# Designing a minibinder against a tick endonuclease-reverse transcriptase

A tryptophan on a loop stood out in the target site, beside helices bearing a tyrosine, aliphatic side chains and several charges. The target was an endonuclease-reverse transcriptase from Rhipicephalus zambeziensis, possibly just one domain of it.

Target sequence: MDGSLPLSLKRKVYNSCILPVLTYGAETWRLTERVQLKLRTTQRAMERKMIGVTLRDRKRAEWVMEQTGVKDIIVEIKRRNGHGPGT

The starting binder had 92 residues and three helices: PPPPTRAERRSERRLRDFEARIRSGVYRGLPPAIRRIMADEFAKLARSLREAIDEDERGERRRDRRARARFRGLRRLVDLIDEAAREAARDQ

Co-folded model of the target and the binder:
């Protein structure tokens, strides 16, 4: 009885319930580096819990994001603030 | 009065949508494993964001209309995050 959920369902829950919350403030207000780190830490923790990976498993953050299919919140913030290519 | 930007309109709509989702009970209806993860992580996030806002407010010490609107919006977001965490943790 592991209680595992399909990854596709976990991804839907993340995209509909969690990601909007993490982007609300970033779209409107400038965030300090400290606040950005807290958002990233929260996203990483939730991603690992979604796929049942802990820090003991020594999985890289890139591998975890590849499995969940969610985007890096800091990259999205920078993209929306016009930090991208600029052209 | 100056009209809000497109980004400001989007953010206000998303805050209203977030509040409506909480009131609909969607977070109470999530699978138990997801509810635990969300309740724990959102409570931690709300506390951490409140601390960061406190530091920013202490460093500024200014009270103009723009700063007041900014802090009001940030506090509303933090309050909603905390409320969502509480709804996910609610015992039934």
């Amino acid at each position: 009885m592991d209680g595992s959920l399909p990854l596709s369902l976990k991804r839907k829950v993340y995209n509909s319930c969690i990601l909007p919350v993490l982007t609300y403030g970033a779209e409107t207000w400038r965030l300090t580096e400290r606040v950005q780190l807290k958002l990233r830490t929260t996203q990483r923790a939730m991603e690992r819990k979604m796929i049942g990976v802990t820090l003991r498993d020594r999985k890289r953050a890139e591998w975890v994001m590849e499995q969940t299919g969610v985007k890096d919140i800091i990259v999205e913030i920078k993209r929306r603030n016009g930090h991208g290519p600029g052209t | 009065p100056p009209p809000p930007t497109r980004a400001e309109r989007r953010s206000e709509r998303r805050l209203r949508d977030f509040e409506a989702r909480i009131r609909s009970g969607v977070y109470r209806g999530l699978p138990p494993a997801i509810r635990r993860i969300m309740a724990d992580e959102f409570a931690k996030l709300a506390r951490s964001l409140r601390e960061a806002i406190d530091e920013d407010e202490r460093g500024e010490r200014r009270r103009d209309r723009r700063a007041r609107a900014r802090f009001r919006g940030l506090r509303r977001l933090v309050d909603l995050i905390d409320e969502a965490a509480r709804e996910a943790a609610r015992d039934q």

All structures and changes in binding were predicted, not measured. Each mutant was made from, and compared with, the best design so far, called the template.

## 1. E55I

Glu55, on binder helix 2, formed a salt bridge with the target's Arg34. As a variant of the starting design, E55I was a stronger predicted binder and became the template. Isoleucine only grazed Arg34, so the bridge appeared dispensable, although the contacts did not explain the gain.

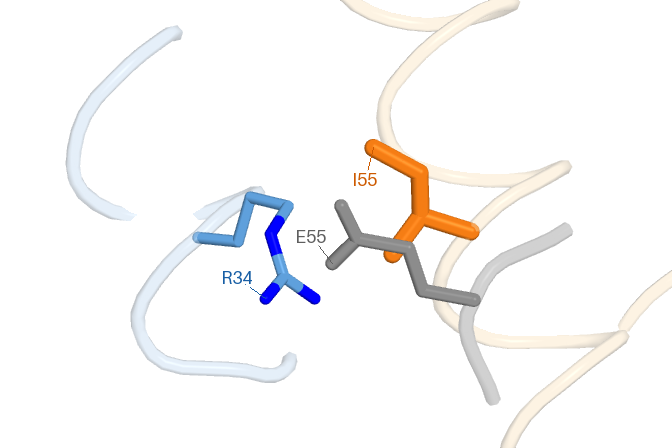
E55I beside target Arg34, with the old side chain gray, the new one orange and target residues blue. Throughout, dashed lines are the polar contacts of just the one model drawn; only those that persist from model to model count as bonds in the text.

## 2. F18L

In the template, Phe18 on binder helix 1 only brushed the target's Ser16. F18L was predicted to bind better and was kept. Leucine packed against target Pro20 and Tyr24, while binder Leu80 reached target Val21. A smaller, flexible side chain probably settled more easily onto this hydrophobic patch.

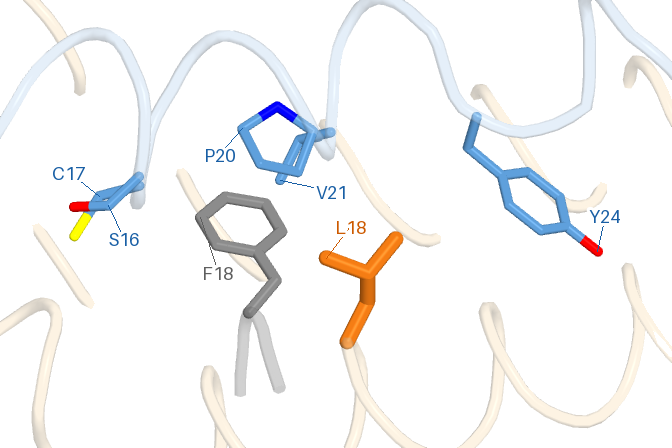
F18L with target Ser16, Pro20, Val21 and Tyr24.

## 3. F42R

Phe42, on binder helix 2, lay against the target's Ile18, Val21, Leu22 and Met46. There was reason to expect that F42R made binding far weaker. The pose shifted, and arginine instead hydrogen-bonded to target Ser16 and touched Cys17. The hydrophobic cluster probably could not accommodate a charge, which is costly to remove from water.

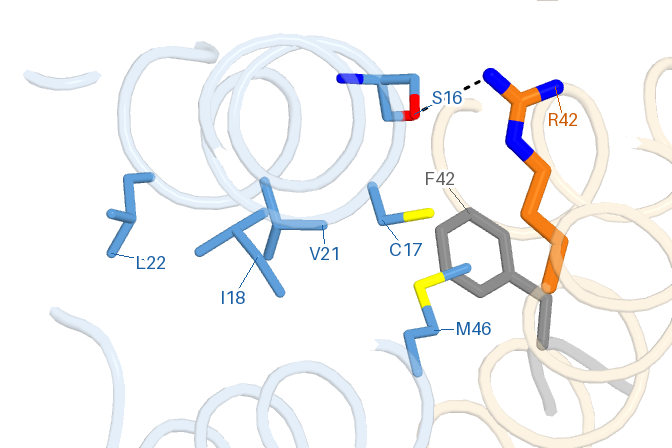
F42R with target Ser16, Cys17, Ile18, Val21, Leu22 and Met46.

## 4. I34Y+A84Q

Ile34, on binder helix 2, touched the target's Val13 and Met50; Ala84, on helix 3, had no lasting contact. For I34Y+A84Q, the computed call was far worse. The binder could not be placed reliably. Tyrosine may have crowded the isoleucine's site, but neither substitution was tested alone.

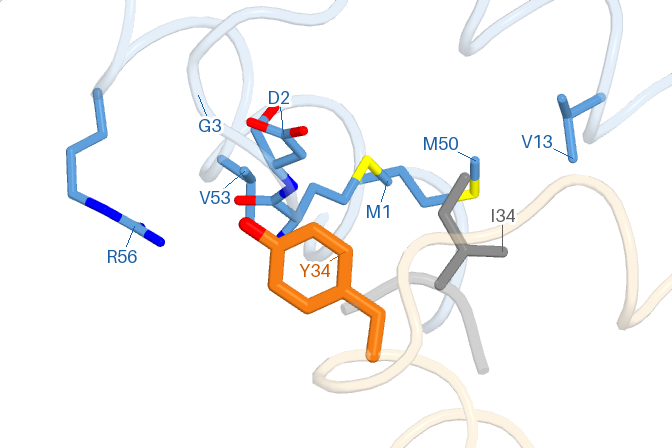
I34Y laid onto the earlier pose, near target Val13 and Met50.

## 5. L74W

Leu74, on binder helix 3, rested on the target's Leu31. With L74W in place, the target was predicted to be engaged less well than by the template. Tryptophan reached target Trp29, Leu31 and Val35, but binder Leu15 lost target Tyr24 and binder Leu18 lost target Pro20. The large ring may have disturbed packing farther along the interface.

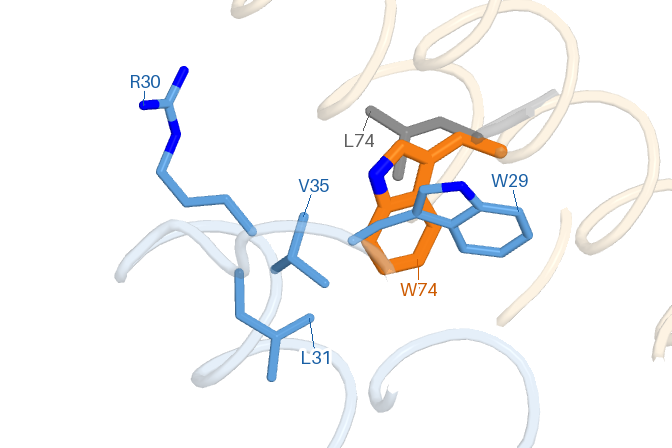
L74W with target Trp29, Leu31 and Val35, the old binder laid onto the new pose.

## 6. L30G

Leu30, in the loop after binder helix 1, packed against the target's Val13. L30G was a weaker binder than the template in the prediction. Glycine made no consistent contact, and binder Phe42 lost target Leu22. Removing the side chain probably cost hydrophobic packing and loosened the loop.

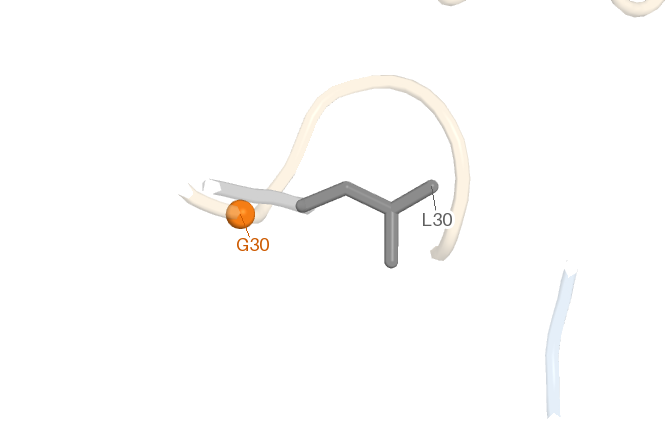
L30G, the old binder laid onto the new pose, with no target residue close enough to draw.

## 7. D56E

Asp56, on binder helix 2, hydrogen-bonded to the target's Thr32 and formed a salt bridge with its Arg34. The D56E variant was expected to be a far worse binder. Glutamate still touched Thr32 but made neither polar interaction. The charge was unchanged, so the extra methylene probably carried the carboxylate out of position.

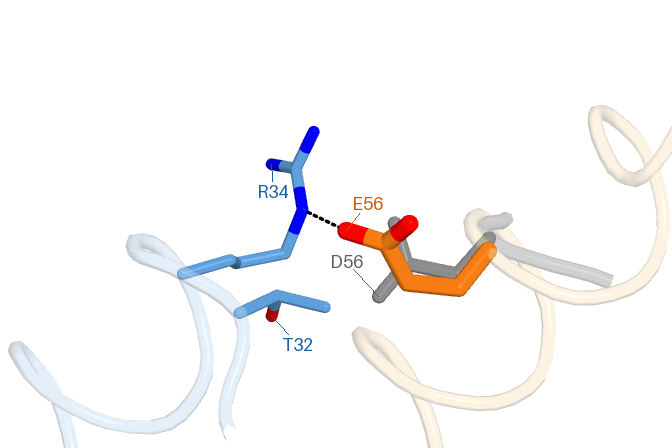
D56E with target Thr32 and Arg34, the old binder laid onto the new pose.

## 8. F42R+A84Q

Binder Phe42 sat in the target's cluster of Ile18, Val21, Leu22 and Met46, while binder Ala84 made no regular contact. The modelling suggested that F42R+A84Q made binding much weaker. No dependable pose emerged. F42R alone had fared very poorly and could account for this, leaving the effect of A84Q unknown.

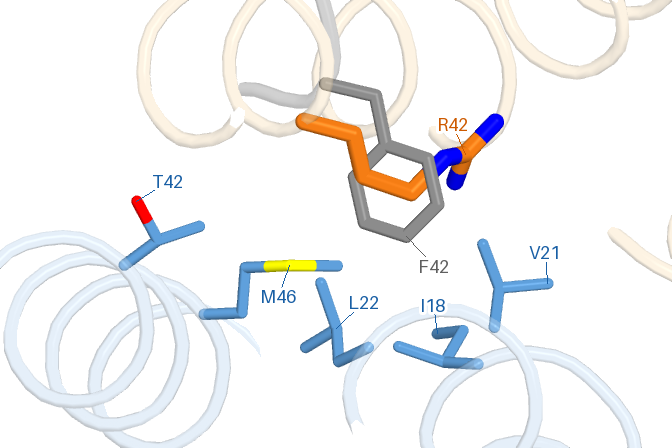
F42R laid onto the earlier pose, among target Ile18, Val21, Leu22 and Met46.

## 9. Y27A+I81L

Binder loop residue Tyr27 touched the target's Cys17 and hydrogen-bonded to its backbone; Ile81, on binder helix 3, touched target Leu22. The predicted call for Y27A+I81L was better, and this became the template. Alanine had no persistent contact, and leucine merely skimmed target Val21 and Leu22. Elsewhere, binder Glu60 gained a salt bridge to target Arg30, and binder Phe71 met target Arg30 and Thr32. The benefit may have been indirect and could not be assigned to either substitution.

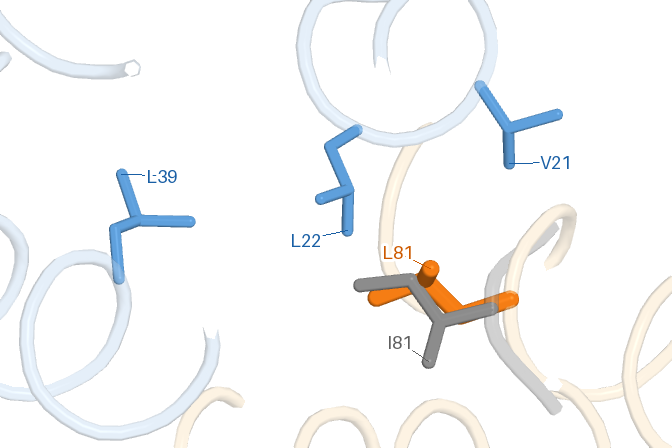
I81L with target Val21, Leu22 and Leu39.

## 10. I37S

Ile37, on binder helix 2, packed against the target's Met46 and Lys49. With I37S in place, predicted engagement was worse than the template's. Serine hydrogen-bonded to Lys49 but gave up the packing. An exposed hydrogen bond, competing with water, was probably poor compensation.

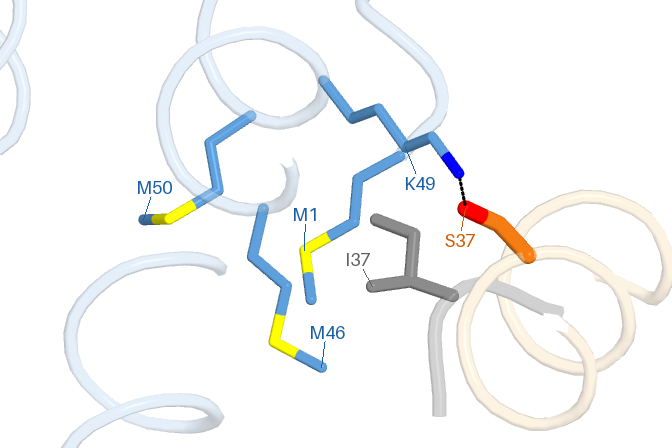
I37S with target Met46, Lys49 and Met50.

## 11. D40P

Asp40, on binder helix 2, had only marginal contact with the target's Lys49. D40P was computed to be a weaker binder. Proline had no stable target contact. Lacking a backbone amide hydrogen, it may have strained the helix, and it also removed a negative charge near the lysine.

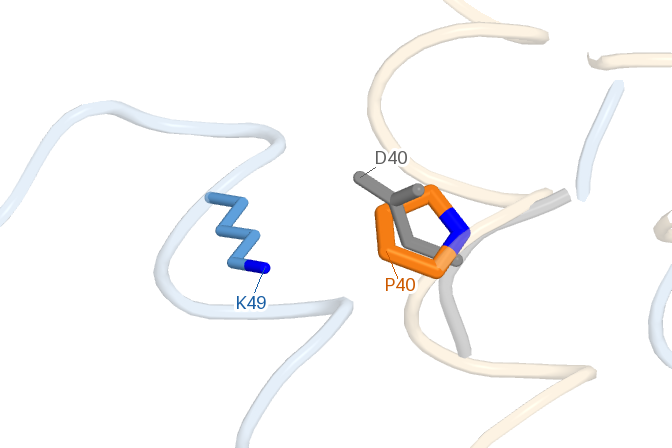
D40P near target Lys49.

## 12. L15S

Leu15, on binder helix 1, leaned on the target's Tyr24. The L15S variant was predicted to bind about as well as the template, which kept its leucine. Serine scarcely reached Tyr24, suggesting that this particular contact contributed little.

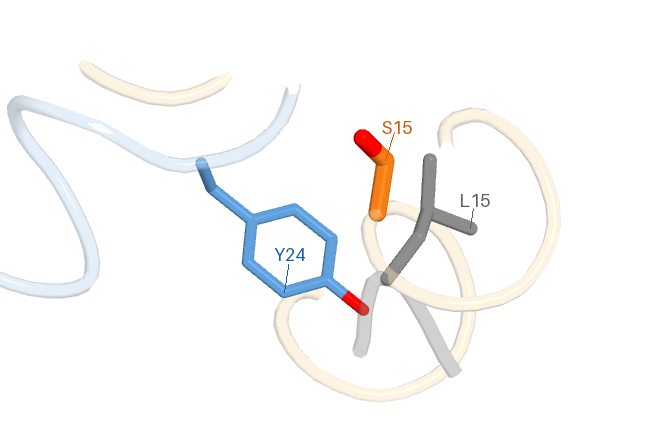
L15S beside target Tyr24.

## 13. I37Y

Binder Ile37 again started against the target's Met46 and Lys49. I37Y was expected to make binding far weaker. Tyrosine kept Lys49 but lost Met46, and contacts rearranged around target Leu5. Its long, rigid ring probably fitted badly where a compact side chain had sat.

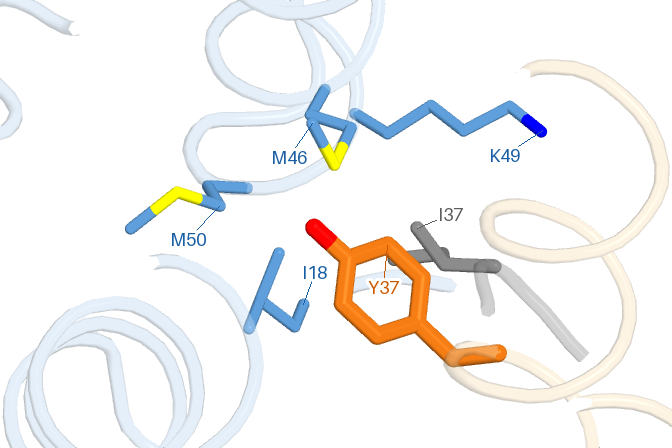
I37Y with target Ile18, Met46, Lys49 and Met50.

## 14. L49F

Leu49, on binder helix 2, contacted the target's Val35 and Lys38. For L49F, the modelled call was far worse. Phenylalanine touched target Val35 and Leu39, while binder Ile37 lost target Met46 and Lys49. The added bulk may have levered the helix away from its other contacts.

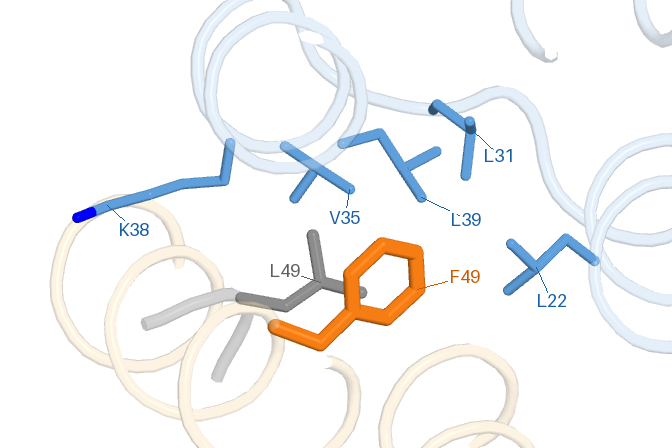
L49F with target Val35, Lys38 and Leu39.

## 15. I55E+V78A

Binder Ile55 now packed against the target's Arg34, and Val78, on binder helix 3, had no sustained target contact. With I55E+V78A in place, the target was predicted to be engaged better, and both were carried forward. The restored glutamate touched Arg34 without a salt bridge, and alanine stayed out of contact. Binder Arg70 gained hydrogen bonds to the backbone of target Glu27 and Trp29. Helix 3 may have settled differently, but neither substitution was isolated on this template.

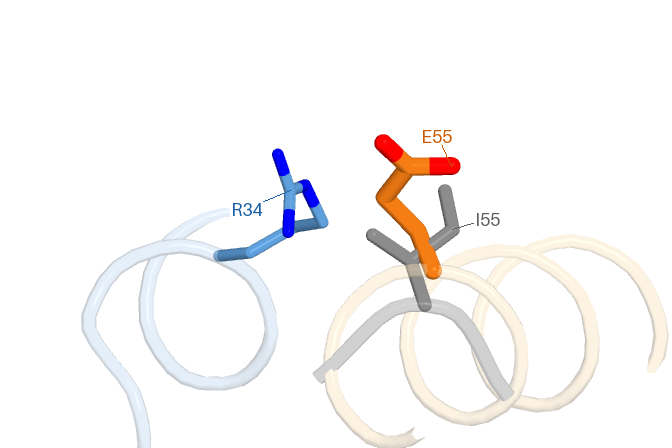
I55E beside target Arg34.

## 16. I37F

In the new template, binder Ile37 touched the target's Met46, Lys49 and Met50. I37F was a weaker predicted binder. Phenylalanine lost Met50, and binder Asp40 lost its salt bridge to Lys49. Alongside the serine and tyrosine results, this suggested that shape mattered here as well as hydrophobicity.

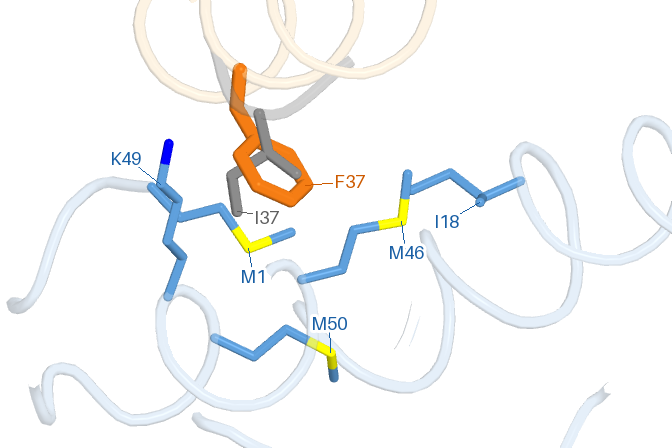
I37F with target Met46, Lys49 and Met50.

## The final design

Mutant 15 was the best overall, with a confidently modelled interface and far better predicted binding than the start. It carried F18L+Y27A+V78A+I81L, position 55 having returned to glutamate.

Final sequence: PPPPTRAERRSERRLRDLEARIRSGVARGLPPAIRRIMADEFAKLARSLREAIDEDERGERRRDRRARARFRGLRRLADLLDEAAREAARDQ

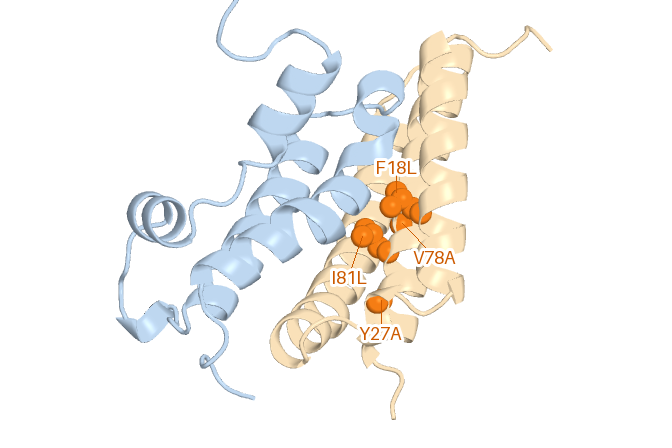
The final complex, with the target pale blue, the binder pale orange and side chains that differ from the start as orange spheres.

## What the predictions favored

The predictions favored well-fitted hydrophobic side chains along the target's helices. Binder Phe42 covered target Ile18, Val21 and Leu22; binder Leu18 met target Pro20, Val21 and Tyr24; and binder Ile37 suited target Met46, Lys49 and Met50. Leucine was also preferred to the alternatives tried at binder positions 30, 49 and 74.

At the polar end, they favored the short Asp56 of the binder against target Thr32 and Arg34. The best design also had binder Glu60 paired with target Arg30, and binder Arg70 bonded to the backbone around target Trp29, though neither was tested directly. Binder position 15 tolerated serine, and position 55 showed no consistent preference.

The changes to avoid, by these predictions, were arginine at binder position 42, aromatic rings at 37, 49 and 74, serine at 37, glycine at 30, proline at 40 and a longer acid at 56.